User: The target is a PTS EIIA type-2 domain-containing protein from unclassified Elusimicrobiota.

Target sequence: MIRQSDGVSLSAIINPESIIFLEGRLSKEEVVRQLTEKILPAVSGVISRKALFDRVAEVEKLNPVLESGFYIPHAKFPDLDGFHAVLGITPEGFPDAATGLTVKAVLLLLSPHKPEFFQRHLNMLSLLSQTFQPEFIERLAALKDPAEVYALIQSK

Starting minibinder: QEEEEEEEEEEKKERYKKLYKLFQRFIRQLEKEDGGEEGVEEEMERFGRFLERVYEIYGMDEEFEERFMNAFFKVLLRRRR

All structures and binding effects here are computed, not measured.

What do the binder substitutions Glu45Asp and Glu62Ala do?

Advisor: They are predicted to impair binding. They shorten an acidic side chain in helix 2 and remove one from helix 3, but neither design has a reliable pose, so contacts cannot say why. The starting design remains the reference.

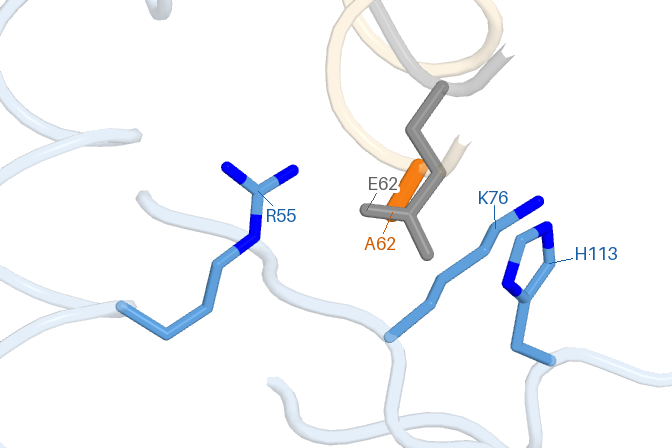
Glu62Ala near target Arg55, Lys76 and His113, with the old side chain gray, the new one orange and target residues blue. Dashes in these pictures mark polar contacts in a single prediction; the discussion ignores those that don't recur across predictions.

User: What about Phe47Ala with Glu65Ala?

Advisor: Computed binding goes down. An aromatic ring in helix 2 and a charge in helix 3 give way to methyl groups, and the binder's placement stays too uncertain to interpret.

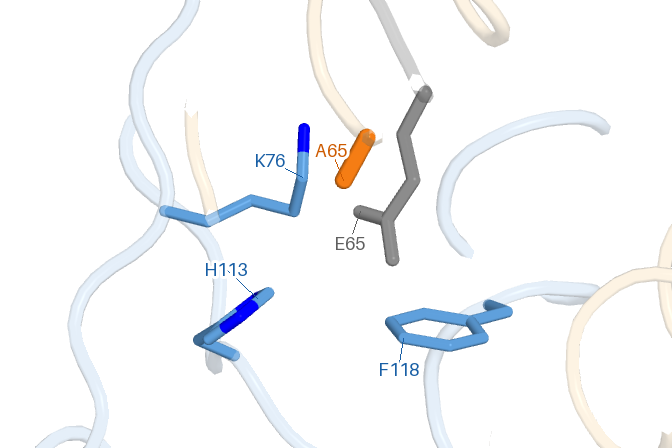
Glu65Ala near target Lys76, His113 and Phe118.

User: And Phe47Tyr with Glu66Asp?

Advisor: This candidate is computed to be unfavorable. Adding a hydroxyl and shortening an acid in helix 3 are conservative changes, and again no dependable pose explains the result.

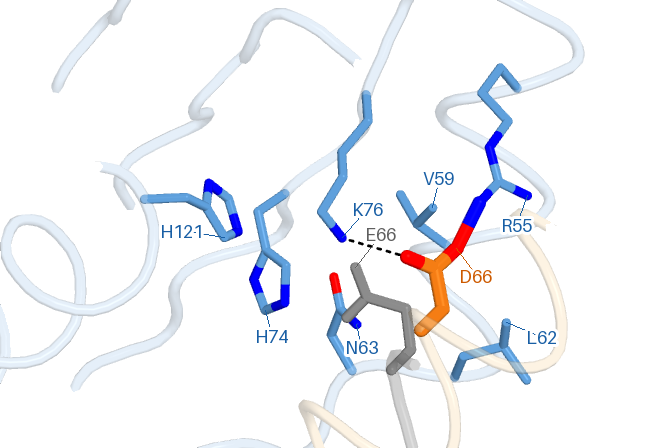
Glu66Asp with target residues including Arg55, His74 and Lys76.

User: How do Leu51Met and Met60Leu fare?

Advisor: They are predicted to improve binding, and this candidate becomes the reference. A credible pose now appears, with Met51 in helix 2 grazing target Phe118 and Leu60, in a loop, grazing target His113. Such light contacts explain little, though reshaping these hydrophobic side chains may help the helices settle against the target.

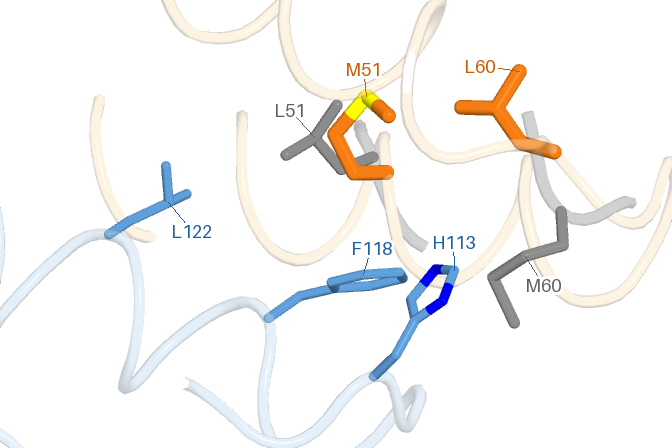
Leu51Met and Met60Leu near target His113, Phe118 and Leu122.

User: What happens when Phe47Met and Glu62Val are added?

Advisor: Computed binding drops sharply. In the reference, Phe47 rests on target Leu122, while Glu62 lies against target Arg55 and Lys76 and forms a salt bridge with the arginine. With both the ring and the charge gone, the pose becomes uncertain, and either loss could be responsible.

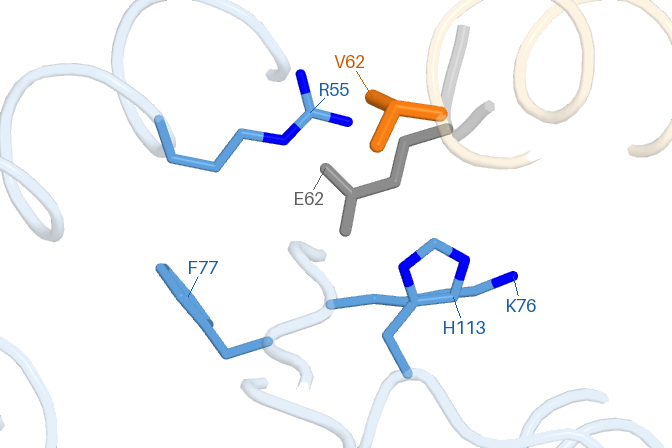
Glu62Val near target Arg55, Lys76 and His113, with the variant laid onto the earlier pose.

User: What about Glu52Leu with Glu62Ala?

Advisor: The pair is predicted to be harmful. Glu52, in helix 2, sits against target Pro115, which might suit a leucine, but alanine cannot keep the salt bridge to target Arg55. The candidate has no reliable placement.

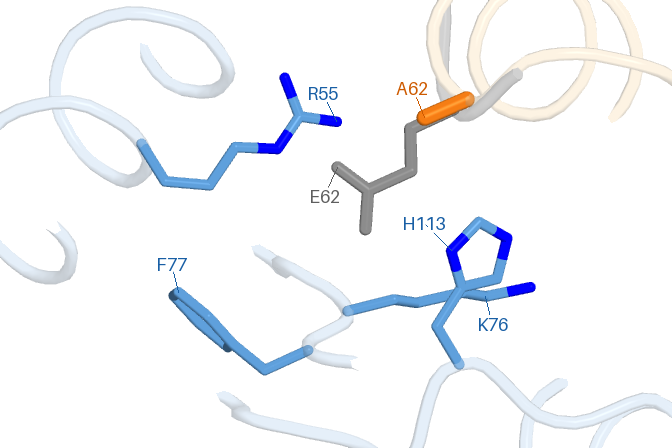
Glu62Ala beside target Arg55, Lys76, Phe77 and His113.

User: And Glu52Trp with Glu62Asp?

Advisor: These are also predicted to impair binding, and the pose is again unresolved. Aspartate keeps the charge but may not reach target Arg55 as glutamate does, or tryptophan may be too bulky beside target Pro115.

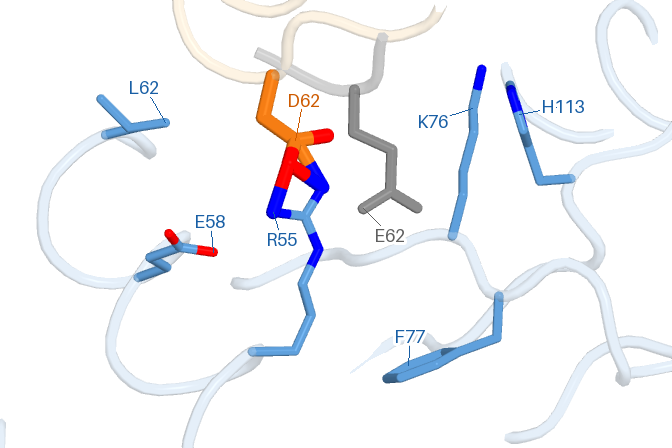
Glu62Asp with target residues including Arg55, Glu58 and Lys76.

User: What do Phe47Tyr and Glu65Ile do?

Advisor: Computed binding falls. Glu65 forms a salt bridge with target Lys76 and a hydrogen bond with target His113, and an isoleucine side chain can make neither. Tyrosine also brings a polar group toward target Leu122. Without a trustworthy pose, the effects cannot be separated.

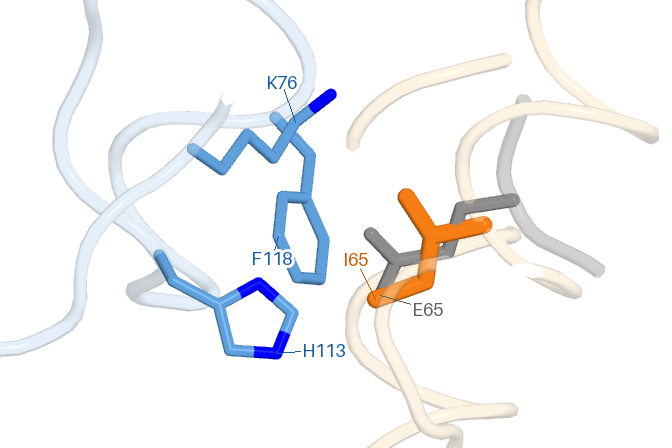
Glu65Ile near target Lys76, His113 and Phe118.

User: How about Glu52Val with Tyr55Trp?

Advisor: They are predicted to improve binding greatly, giving a new reference. Val52 keeps the contact with target Pro115 and adds target Phe118. Tyr55, in the same helix, covers those same residues, and the larger tryptophan extends to target His113 and Lys114. Binder Glu66 also gains a salt bridge with target Lys76. Fuller coverage of this ring-rich patch is a plausible reason for the gain.

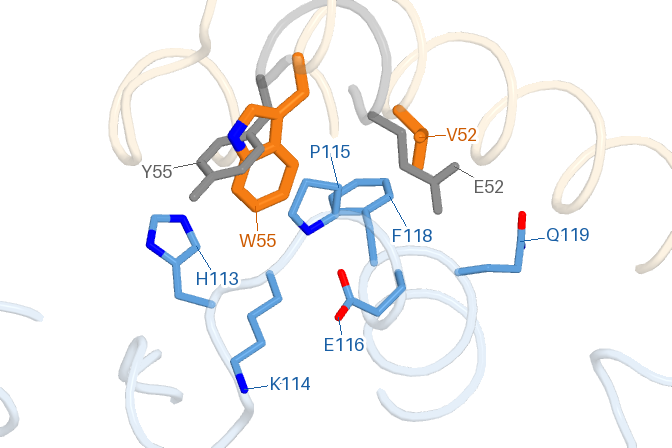
Tyr55Trp and Glu52Val with target residues including His113, Lys114, Pro115 and Phe118.

User: What follows from Met44His and Glu45His?

Advisor: This candidate is computed to be strongly unfavorable. His44, in helix 2, keeps the backbone hydrogen bond to target Gln119 and adds a bond to target Ser126, but loses methionine's packing on target Leu122 and Asn123. His45 goes beyond glutamate's faint contact with target Gln119 and hydrogen-bonds to target Asp6. The new polar contacts may be a poor trade for nonpolar cover over that leucine.

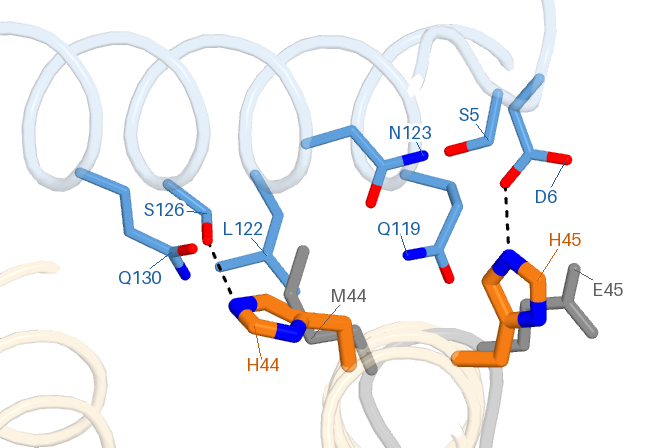
Met44His and Glu45His with target residues including Asp6, Gln119, Leu122 and Ser126.

User: And Arg67His with Met69Thr, both in helix 3?

Advisor: Computed binding goes up, and both carry forward into the reference. The contacts do not explain why. Position 67 has no persistent target contact before or after, and where Met69 lies against target Leu122 and Leu125, threonine only brushes target Phe118 and Leu122.

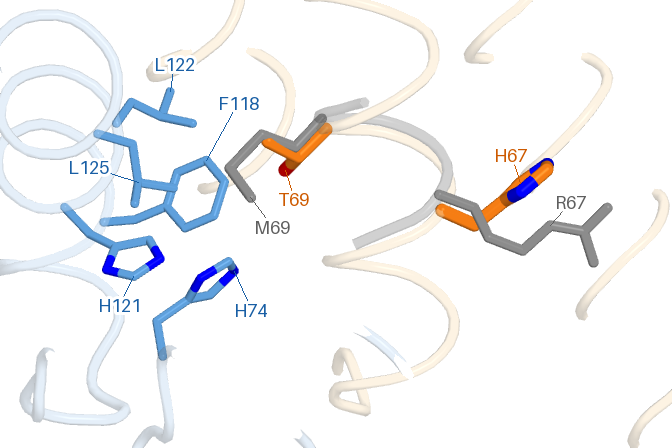
Met69Thr and Arg67His with target residues including Phe118, Leu122 and Leu125.

User: What about Glu41Arg, Glu62Arg, Glu66Lys and Phe73Trp together?

Advisor: The set is predicted to be very harmful, and no reliable pose remains. Replacing Glu41 in helix 2 could relieve repulsion from target Asp6. However, Glu62 and Glu66 pair with target Arg55 and Lys76, so reversing their charges probably turns attraction into repulsion. Tryptophan also enlarges the helix 3 ring resting on target Leu122, with unknown effect.

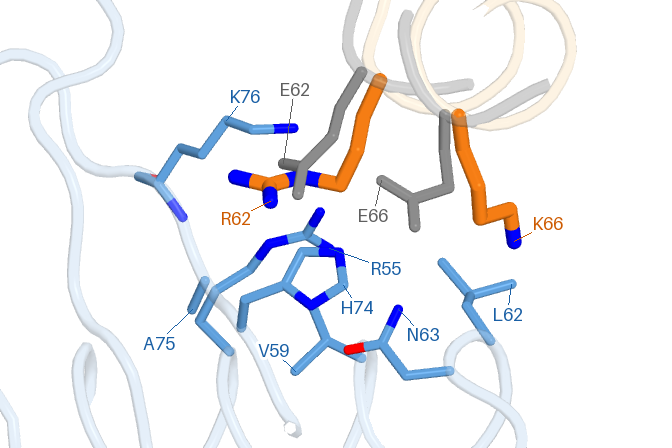
Glu62Arg and Glu66Lys with target residues including Arg55, His74 and Lys76, with the variant laid onto the earlier pose.

User: What do Glu62Leu and Glu66Gln do?

Advisor: They are predicted to impair binding severely. Leu62 leaves target Arg55 for target Lys76 and His113. Gln66 bonds to the backbone of target His74 but loses glutamate's salt bridge to target Lys76 and hydrogen bond to target Asn63. Binder Glu65 also loses its bond to target His113. Removing both charges from this basic patch may simply cost too much.

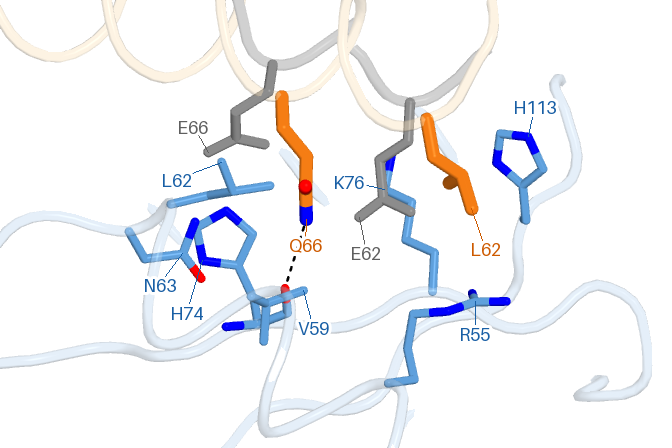
Glu66Gln and Glu62Leu with target residues including Arg55, Asn63, His74 and Lys76.

User: How does a candidate with Glu31Asp, Met44Ile, Glu62Val and Glu65Ala fare?

Advisor: It is computed to be favorable and becomes the reference. The pose shifts, and Val62 trades the salt bridge for packing against target Arg55, Lys76, Pro78 and His113. Ala65 gives up glutamate's polar bonds but stays against target Lys76 and Phe118. Ile44 loses the backbone bond to target Gln119 and the contact with target Ser126, yet still covers target Leu122 and Asn123. Asp31, in helix 1, makes no lasting contact.

Binder Leu60 gains a backbone hydrogen bond to target His113, and binder Glu66 now pairs with target Arg55 instead of Lys76. Glu62Val and Glu65Ala each appeared in earlier unfavorable candidates, so their value probably depends on the surrounding residues and pose.

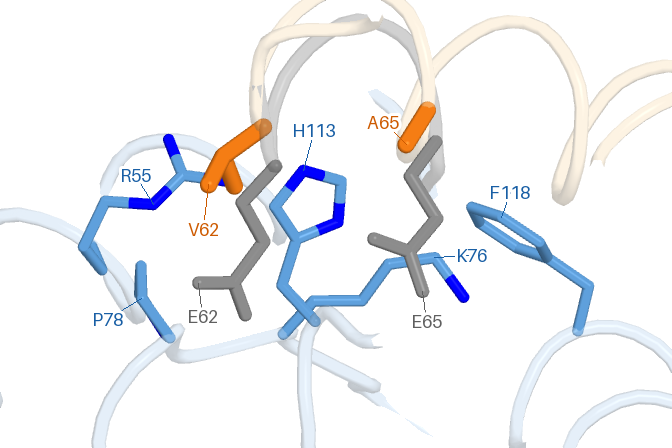
Glu62Val and Glu65Ala near target Arg55, Lys76, Pro78, His113 and Phe118, with the old binder laid onto the new pose.

User: What about Phe47Leu with Trp55Met?

Advisor: Computed binding falls steeply. Leu47 still touches target Leu122, and Met55 retains target His113, Pro115 and Phe118 while losing Lys114. Helix 3 suffers too, as binder Ala65, Thr69 and Phe73 lose packing on target Phe118, Lys76 and Leu122, respectively. One or both aromatic rings may brace the wider interface.

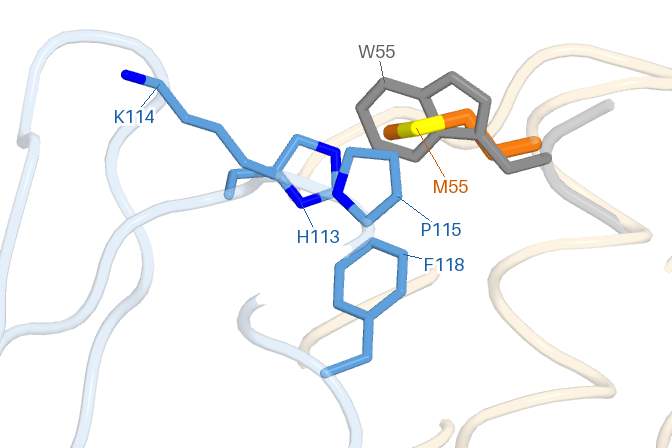
Trp55Met near target His113, Lys114, Pro115 and Phe118.

User: And Val52Glu with Lys74Arg?

Advisor: They are predicted to be harmless, with no clear gain, so the reference stands. Glutamate sits on target Pro115 as valine does. Arg74, in helix 3, only skims target Leu62 and Pro64, where lysine rests on the proline, and binder Asn70 trades its contacts with target Leu62 for a bond to target His74. Tolerance of glutamate hints that Trp55 mattered more than Val52 in their joint gain, though no candidate isolates it.

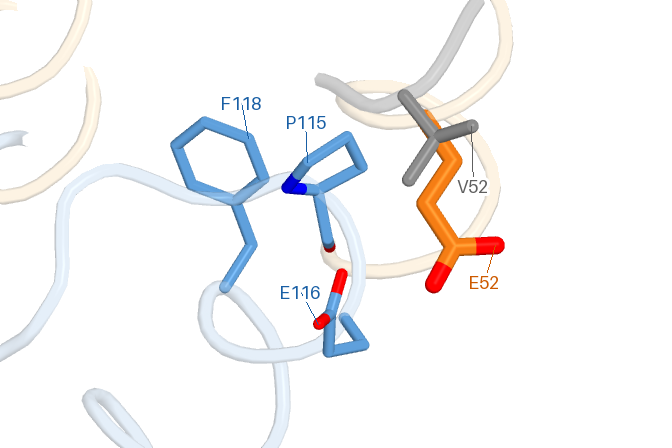
Val52Glu near target Pro115, Glu116 and Phe118.

User: Which design comes out best overall?

Advisor: The best carries Glu31Asp, Met44Ile, Leu51Met, Glu52Val, Tyr55Trp, Met60Leu, Glu62Val, Glu65Ala, Arg67His and Met69Thr. It has a confidently modelled interface and far better predicted binding than the start.

Final sequence: QEEEEEEEEEEKKERYKKLYKLFQRFIRQLDKEDGGEEGVEEEIERFGRFMVRVWEIYGLDVEFAEHFTNAFFKVLLRRRR

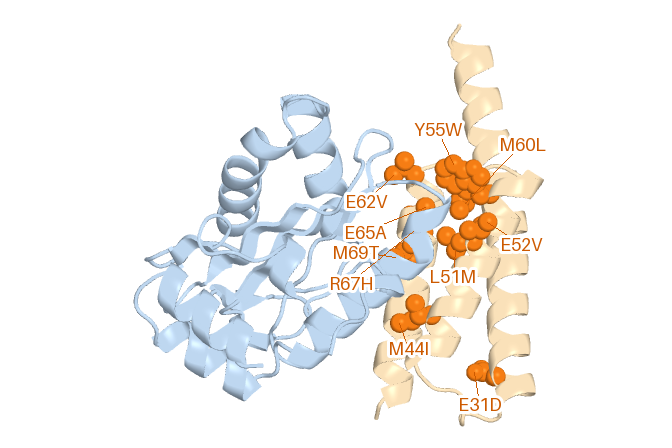
The whole final complex, with the target pale blue, the binder pale orange and side chains that differ from the start as orange spheres.

User: What does this target want from a binder?

Advisor: The predictions favor broad nonpolar coverage of the target surface from His113 to Leu125. A large aromatic at binder position 55 spans target His113, Lys114, Pro115 and Phe118, with binder Met51 and Leu60 also on that phenylalanine. Target Leu122 is covered by an aliphatic side chain at binder position 44 and phenylalanines at 47, 72 and 73. Binder position 52 appears to accept valine or glutamate.

At target Arg55 and Lys76, the predictions favor keeping binder Glu66, with compact Val62 and Ala65 fitting the shifted pose. Polar contacts complete the interface, including binder Thr69 to target Lys76, binder Asn70 to target Asn63, and binder Arg80 to target Ser126 and Ser129.

The computed results argue against placing positive charges opposite the basic patch, neutralizing binder positions 62 and 66 together, putting histidines at 44 and 45, or giving up the rings at 47 and 55. Every candidate combines substitutions, so these preferences are inferred from groups of changes.